The target was the TerB family tellurite resistance protein from Rhizobium.

Target sequence: MNTVFVQRDGDGAIVFYSAGPQPGMDLEELPEDNAAVVAFLNPPAPFPSLKKWQLWLAALELEPPIFKADVLSAVAGMSALSAAEKETMRIMIEDAQEYERADPRIDMLAQVMGIPPAQMDSLWAWAAQIRSM

Starting binder sequence: GEEEFVENFKKKYEKDLKGFKAYVAKEKKRHEEELEKRRDELGEEEYNRYKKKIEDFAKMKIKLFKKLMAEIFVMKLAEWREANS

The two are predicted to dock like this:
Amino acid sequence: MNTVFVQRDGDGAIVFYSAGPQPGMDLEELPEDNAAVVAFLNPPAPFPSLKKWQLWLAALELEPPIFKADVLSAVAGMSALSAAEKETMRIMIEDAQEYERADPRIDMLAQVMGIPPAQMDSLWAWAAQIRSM
Amino acid sequence: GEEEFVENFKKKYEKDLKGFKAYVAKEKKRHEEELEKRRDELGEEEYNRYKKKIEDFAKMKIKLFKKLMAEIFVMKLAEWREANS
């Protein structure tokens, strides 16, 4: 049986998900077919837009933390992307004020960061709850 | 030609995959180091089970990256064919 790793809030709702261990975090291991896990991965509502700063603050909560500058460097180094595609990614990462979960460039960014889709969904949901400082 | 286009993309794919594997290996090593700190707490059986899951997690990330690269290839080949029809 495949298992996944989660964190719950004070109400018992899953607020963090990983398909693999994050040993520096105190995560609960559950079967992948657990009803709460299935419900978390199949939410009824679309993902909210994120402010740029929300995503990059949330990325620091991963183990290891992911820094925006390292993502920019990784995108610049991808041979499969054209110069125009790399520049489009750079503009999105640096200059866009908001991000949309359904944007295919977010899927690309997640893969550059080594974040599986379900974990990106979790990170997105967490990031959306971060309030302005 | 198309044959040259495919061969050129394969070279780019191999380079990007090599770099991504190195990135994942570094992450995996970090996870294994953190797991080692918890070895006495977990006991040997649970430690070894988690170590296996860390390996499986790394393999999953590489599999997903290969899938993304295949999707990019399909799109770029379609674009190439359109431009060279």
């Amino acid at each position: 049986m495949n298992t996944v790793f989660v964190q719950r809030d004070g109400d018992g709702a899953i607020v963090f998900y990983s398909a693999g261990p994050q040993p520096g975090m105190d995560l609960e291991e559950l079967p992948e077919d657990n009803a709460a896990v299935v419900a978390f991965l199949n939410p009824p509502a679309p993902f909210p837009s994120l402010k740029k700063w929300q995503l990059w603050l949330a990325a620091l909560e991963l183990e290891p933390p992911i820094f925006k500058a390292d993502v920019l460097s990784a995108v610049a180094g991808m041979s499969a992307l054209s110069a125009a595609e790399k520049e489009t990614m750079r503009i999105m990462i640096e200059d866009a004020q908001e991000y949309e979960r359904a944007d295919p460039r977010i899927d690309m960014l997640a893969q550059v960061m080594g974040i599986p889709p379900a974990q990106m969904d979790s990170l997105w949901a967490w990031a959306a709850q971060i309030r302005s400082m | 030609g198309e044959e040259e286009f495919v061969e050129n993309f394969k070279k780019k794919y191999e380079k990007d995959l090599k770099g991504f594997k190195a990135y994942v290996a570094k992450e995996k090593k970090r996870h294994e180091e953190e797991l080692e700190k918890r070895r006495d707490e977990l006991g040997e059986e649970e430690y070894n089970r988690y170590k296996k899951k860390i390996e499986d997690f790394a393999k999953m990330k590489i599999k997903l990256f290969k899938k993304l690269m295949a999707e990019i290839f399909v799109m770029k080949l379609a674009e190439w064919r359109e431009a060279n029809s």

All structures and binding effects described here were predicted by computation, and none was measured.

## Candidate 1: M60→A

In the starting design, which served as the first reference, M60 on the binder's second helix lay against target A19 and P116. The change cut its side chain back to a methyl group.

The candidate underperformed the reference by a wide margin in silico and had no reliable binding pose. Alanine was probably too short to cover the nonpolar surface that methionine had reached.

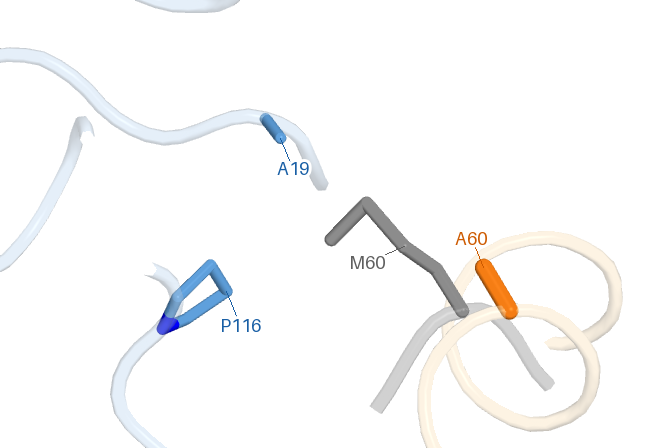
M60→A laid onto the reference pose, with the old side chain in gray, the new one in orange and target A19 and P116 in blue. Here and below, any dashes link polar atoms that lie close in one sampled model; the text goes by what most predictions agree on, which may be fewer bonds.

## Candidate 2: F57→H

Binder F57, on helix 2, rested on target A19 and G20. Histidine kept a flat ring there, but a smaller and more polar one.

In silico, this candidate far outperformed the start and became the reference. The binder shifted, placing H57 against target P64, I66 and G114, with a hydrogen bond to the M113 backbone. On helix 1, binder Y23 gave up its own bond to that backbone and settled against target D70, which also formed a salt bridge with binder R30. The gain plausibly came from a compact ring that could both pack and hydrogen-bond, together with the new pose.

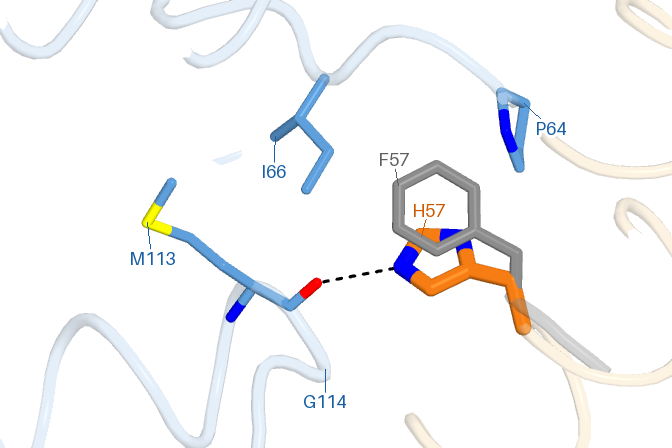
F57→H with the old binder laid onto the new pose, beside target P64, I66, M113 and G114.

## Candidate 3: E71→A

E71, farther along binder helix 2, made a hydrogen bond to target Q111. Alanine removed its carboxylate.

The result was a large underperformance in silico, and the binder could not be placed with confidence. The bond to the target's glutamine may have helped hold this end of the helix in position.

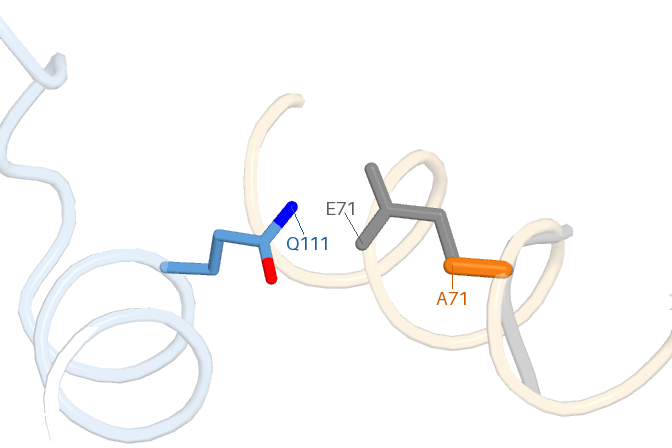
E71→A overlaid on the reference pose, next to target Q111.

## Candidate 4: F65→R

The ring of binder F65, on helix 2, packed against target M78. Arginine replaced it with a flexible, positively charged chain.

This candidate underperformed heavily in silico, with no dependable pose. The target's methionine offered a greasy surface, which likely suited a broad aromatic face better than a charged group that is costly to take out of water.

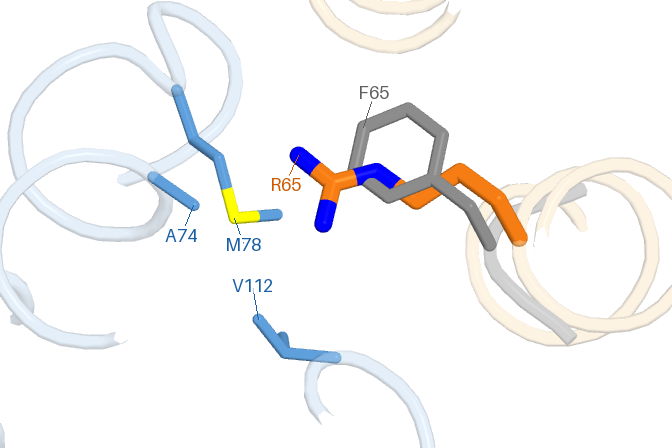
F65→R on the reference pose, with target A74, M78 and V112.

## Candidate 5: D16→E

Binder D16, on helix 1, touched M78 and S79 in a target loop. It hydrogen-bonded to the S79 side chain and the backbone of S79 and A80. Glutamate kept the charge and added one methylene.

The candidate greatly underperformed in silico, and no convincing complex emerged. Hydrogen bonds depend closely on distance and angle, so the longer chain probably carried its carboxylate past the spot where it could make all of them.

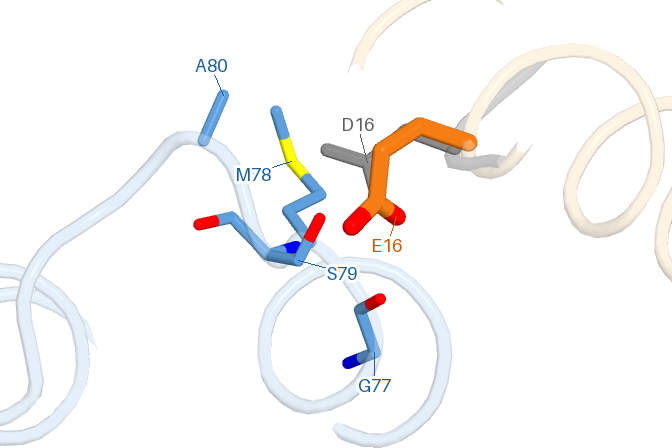
D16→E on the reference pose, alongside target G77, M78, S79 and A80.

## Candidate 6: K61→N

K61 on binder helix 2 lay against target M113 and G114. Asparagine made the side chain shorter and neutral.

A severe underperformance followed in silico, leaving the pose uncertain. Lysine offers a long hydrocarbon stem for packing as well as a charged tip, and the loss of either could have been responsible.

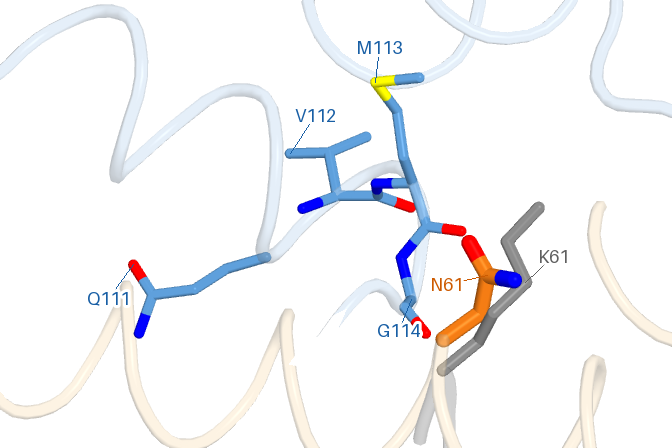
K61→N superposed on the reference pose, near target Q111, V112, M113 and G114.

## Candidate 7: L68→F

Binder L68, on helix 2, sat among target M78, M108 and Q111. Phenylalanine was also hydrophobic, but larger and more rigid.

The candidate underperformed the reference in silico. F68 kept those neighbors and reached target V112, but the binder moved. Its Y23 and R30 lost hold of target D70, and Y23 returned to the target's M113 backbone, as in the starting design. Making room for the ring may have cost more elsewhere than the added packing was worth.

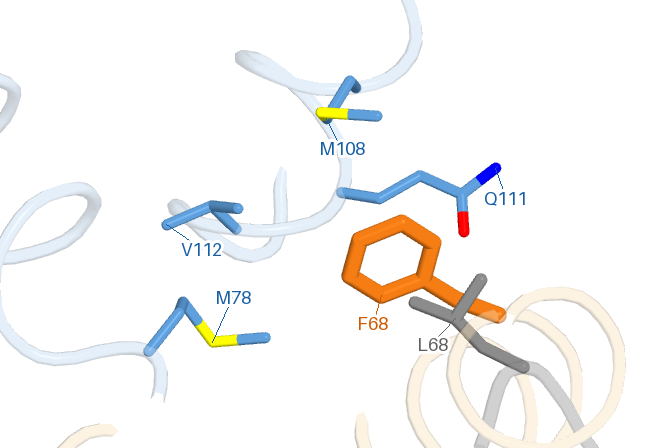
L68→F with the old binder laid onto the new pose, among target M78, M108, Q111 and V112.

## Candidate 8: L64→E

L64, in the middle of the binder's helix 2 contact face, nestled against target Q111, G114, I115 and P116. The change put a negative charge there.

In silico the candidate underperformed by a long way and yielded no trustworthy pose. Pressing a carboxylate onto this largely nonpolar patch would likely have stripped away its water without supplying a countercharge.

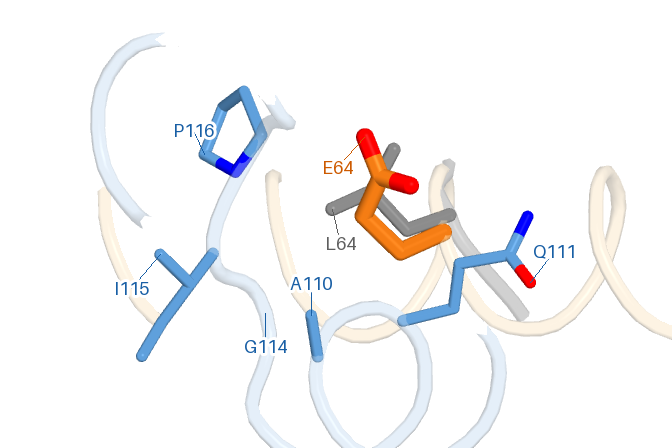
L64→E on the reference pose, with target A110, Q111, G114, I115 and P116.

## Candidate 9: H57→W

Binder H57 touched target P64, I66 and G114 and bonded to the M113 backbone. Tryptophan also offered a hydrogen-bond donor, on a much larger double ring.

This version strongly underperformed in silico, and its placement was unresolved. With histidine ahead of both phenylalanine and tryptophan, the site appeared to favor a small ring with a well-placed polar atom.

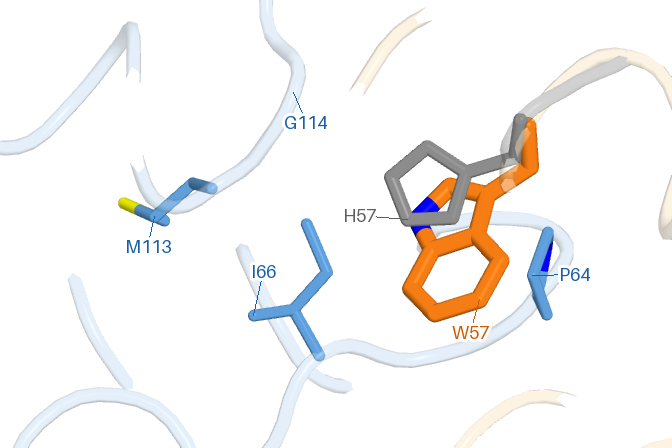
H57→W overlaid on the reference pose, beside target P64, I66, M113 and G114.

## Candidate 10: K76→A

Toward the end of helix 2, binder K76 formed a salt bridge with target E85. Alanine took away both its reach and its charge.

The candidate underperformed sharply in silico, without a credible pose. Although the charge pair lay at the edge of the interface, it seems to have been an important anchor.

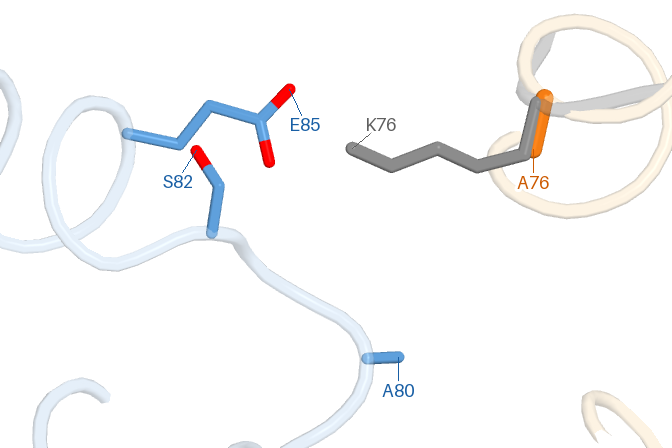
K76→A on the reference pose, near target A80, S82 and E85.

## Candidate 11: F65→I

Binder F65, which leaned on target M78, became isoleucine, a smaller hydrophobic residue that branches close to the backbone.

In silico, the change produced a large underperformance and no well-defined complex. Taken with the arginine result, this suggested that hydrophobicity alone was insufficient and that the ring's reach or flat shape mattered.

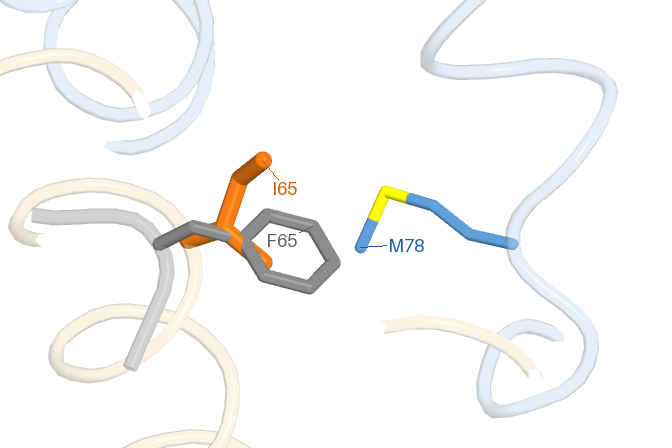
F65→I superposed on the reference pose, next to target M78.

## Candidate 12: I72→F

I72 on binder helix 2 only grazed target M78, A80 and L81. Phenylalanine added bulk beside that loop.

The candidate underperformed by a large margin in silico and could not be positioned reliably. Light contact need not mean spare room, and the ring may have crowded the loop held by binder D16.

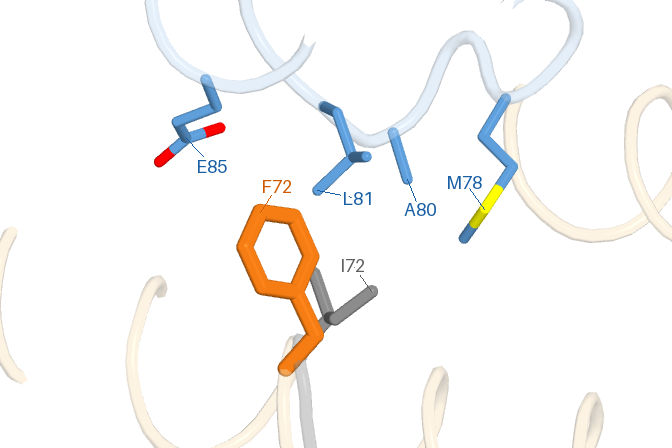
I72→F on the reference pose, with target M78, A80, L81 and E85.

## Candidate 13: E33→D and K61→M

Binder E33, on helix 1, had no consistent contact with the target and was shortened to aspartate. Binder K61, against target M113 and G114, became methionine, which is similarly long but uncharged.

Together the changes greatly underperformed in silico, giving no reliable pose. A need for lysine's charge would fit both this result and K61→N. However, aspartate favors helices less than glutamate does, so neither change could be blamed alone.

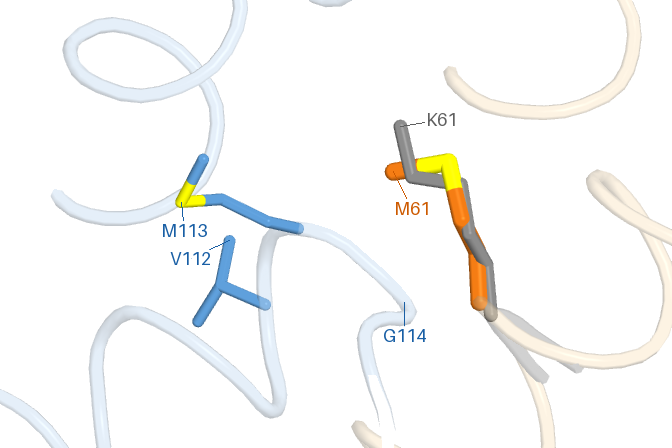
K61→M on the reference pose, beside target V112, M113 and G114.

## Candidate 14: Y50→R

Binder Y50, early in helix 2, lay against target E63. Arginine exchanged its aromatic ring for a positively charged group.

This candidate outperformed the reference in silico and replaced it, carrying H57 and R50 forward. R50 itself only brushed target E63, while binder K53 gained contact with that residue and binder E46 brought a like charge close to it. Extra positive charge near the target's acid may have helped, though the contacts did not clearly explain the gain.

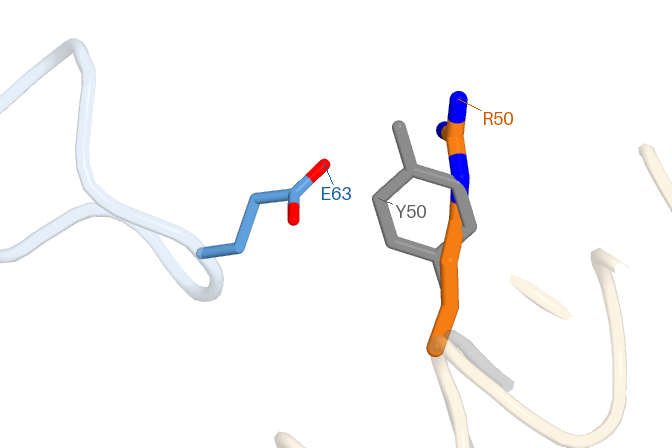
Y50→R beside target E63.

## Candidate 15: D16→Q

Binder D16 still touched target M78 and hydrogen-bonded to S79 and A80. Glutamine offered a neutral amide on a longer chain.

The candidate fell far short in silico, underperforming the reference and lacking a dependable pose. Both longer replacements had now fared poorly, with or without the charge, which pointed to a need for aspartate's particular geometry.

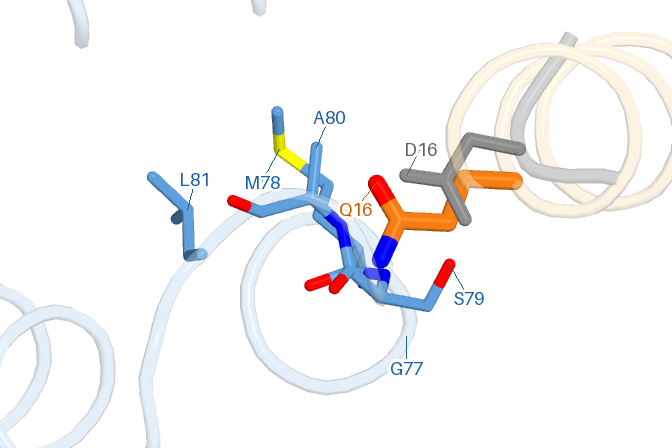
D16→Q on the reference pose, alongside target G77, M78, S79, A80 and L81.

## Candidate 16: I54→T and L68→F

On binder helix 2, I54 rested on target P64, and L68 on target M78, M108 and Q111. The changes made the first smaller and more polar, and the second bulkier.

The pair underperformed in silico. T54 made only faint contact with target E63 and P64, whereas F68 added target L81 and V112, and nearby binder K67, M69 and I72 also gained contacts. Weaker packing on the proline may have contributed, but L68→F had already underperformed alone, so the role of T54 was unclear. Added contacts had again failed to give a better design.

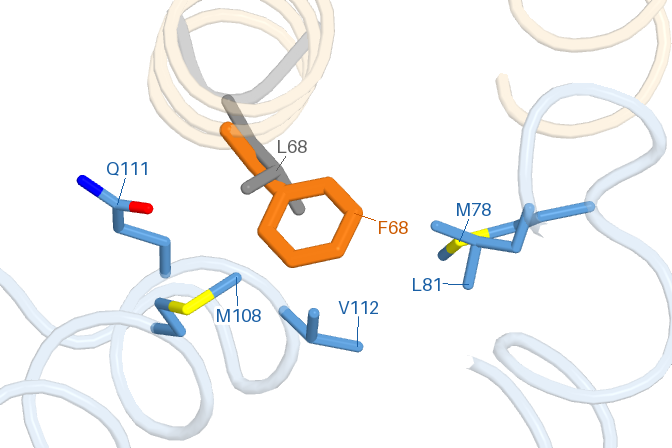
L68→F among target M78, L81, M108, Q111 and V112.

## Candidate 17: K12→I and E27→V

Two charged residues on binder helix 1 became hydrophobic. K12 had touched target A80, and E27 had sat close to the like charge of target D70.

In silico the candidate outperformed the reference, and both changes were carried forward. I12 stayed against target A80, while V27 scarcely reached D70. Binder Y23 gained a hydrogen bond to the D70 backbone, and binder K53 lost a salt bridge to target E63. Relief of charge repulsion and a more nonpolar partner for the target's alanine were both plausible benefits, but neither change was tried alone.

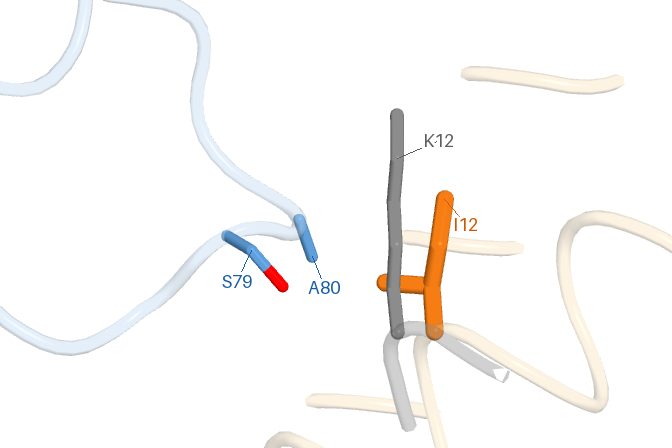
K12→I next to target S79 and A80.

## Candidate 18: K76→R

Binder K76, the salt-bridge partner of target E85, became arginine, which spreads the same charge over a broader group.

The candidate performed about level with the reference in silico, and lysine was retained. R76 kept the bridge and added a hydrogen bond to the backbone of target A80, while binder F9 lost contact with A80. Set against the alanine result, this suggested that a long, positive side chain was the main requirement.

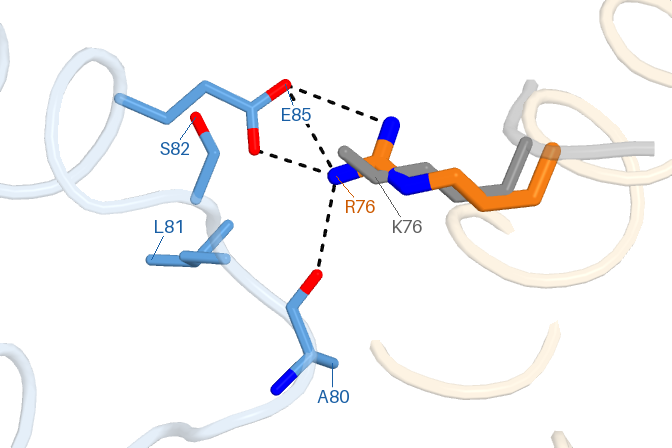
K76→R with target A80, L81, S82 and E85.

## Candidate 19: Y23→F

Binder Y23, on helix 1, lay against target D70 and A74 and hydrogen-bonded to the D70 backbone. Phenylalanine removed only its hydroxyl.

In silico this candidate roughly matched the reference, which stayed in place. F23 lost the hydrogen bond but packed against the same residues, so the ring probably supplied most of this position's value.

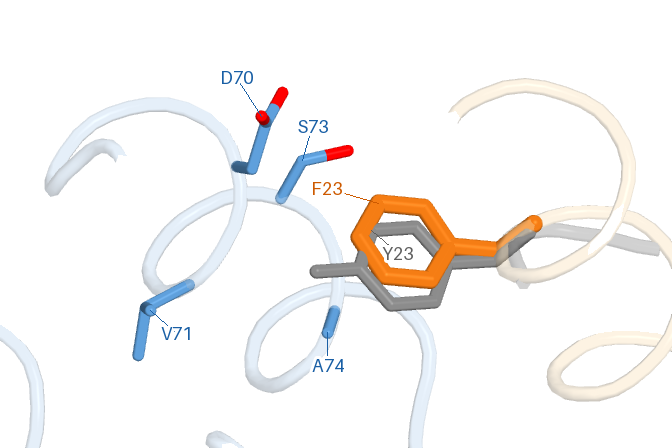
Y23→F beside target D70, V71, S73 and A74.

## The overall result and what the predictions favored

Candidate 17 was the best design and far outperformed the start in silico. It carried K12→I, E27→V, Y50→R and F57→H, and its interface was predicted with confidence.

Final binder sequence: GEEEFVENFKKIYEKDLKGFKAYVAKVKKRHEEELEKRRDELGEEEYNRRKKKIEDHAKMKIKLFKKLMAEIFVMKLAEWREANS

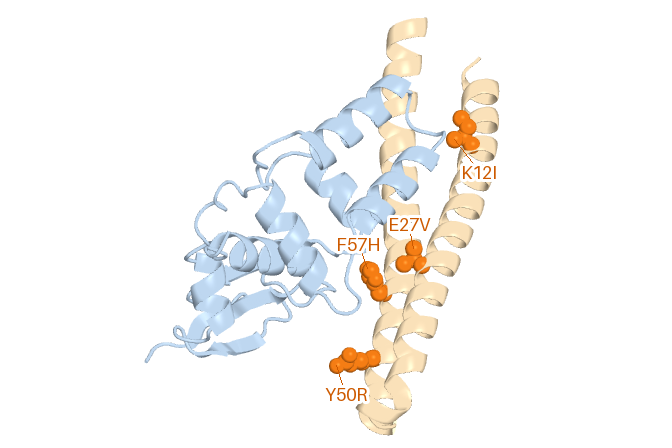
The final complex, with the target in pale blue, the binder in pale orange and side chains that differ from the start as orange spheres.

The predictions favored a closely fitted hydrophobic face on binder helix 2. Binder M60 and L64 covered the target loop around G114 and P116, aromatic F65 met target M78, and L68 lay against target M78, M108 and Q111. Beside this face, they favored a small hydrogen-bonding ring at binder position 57 and lysine at 61, both near target M113 and G114.

Around that core, the preferred binder residues were a short aspartate at 16 for target S79 and A80, glutamate at 71 for target Q111, and lysine or arginine at 76 for target E85. Either tyrosine or phenylalanine served at 23. The best design also met the target's other acids with positive charge, with binder R30 bridging to D70, and R49 and R50 to E63. Nonpolar residues at binder positions 12 and 27 were favored as a pair.

The predictions argued against trimming binder M60, E71 or K76 to alanine, putting charge at 64 or 65, giving up the ring at 65, lengthening D16, or adding bulk at 57, 68 or 72. Predicted binding to this target appeared to depend more on side chains of matching size and charge than on additional contacts.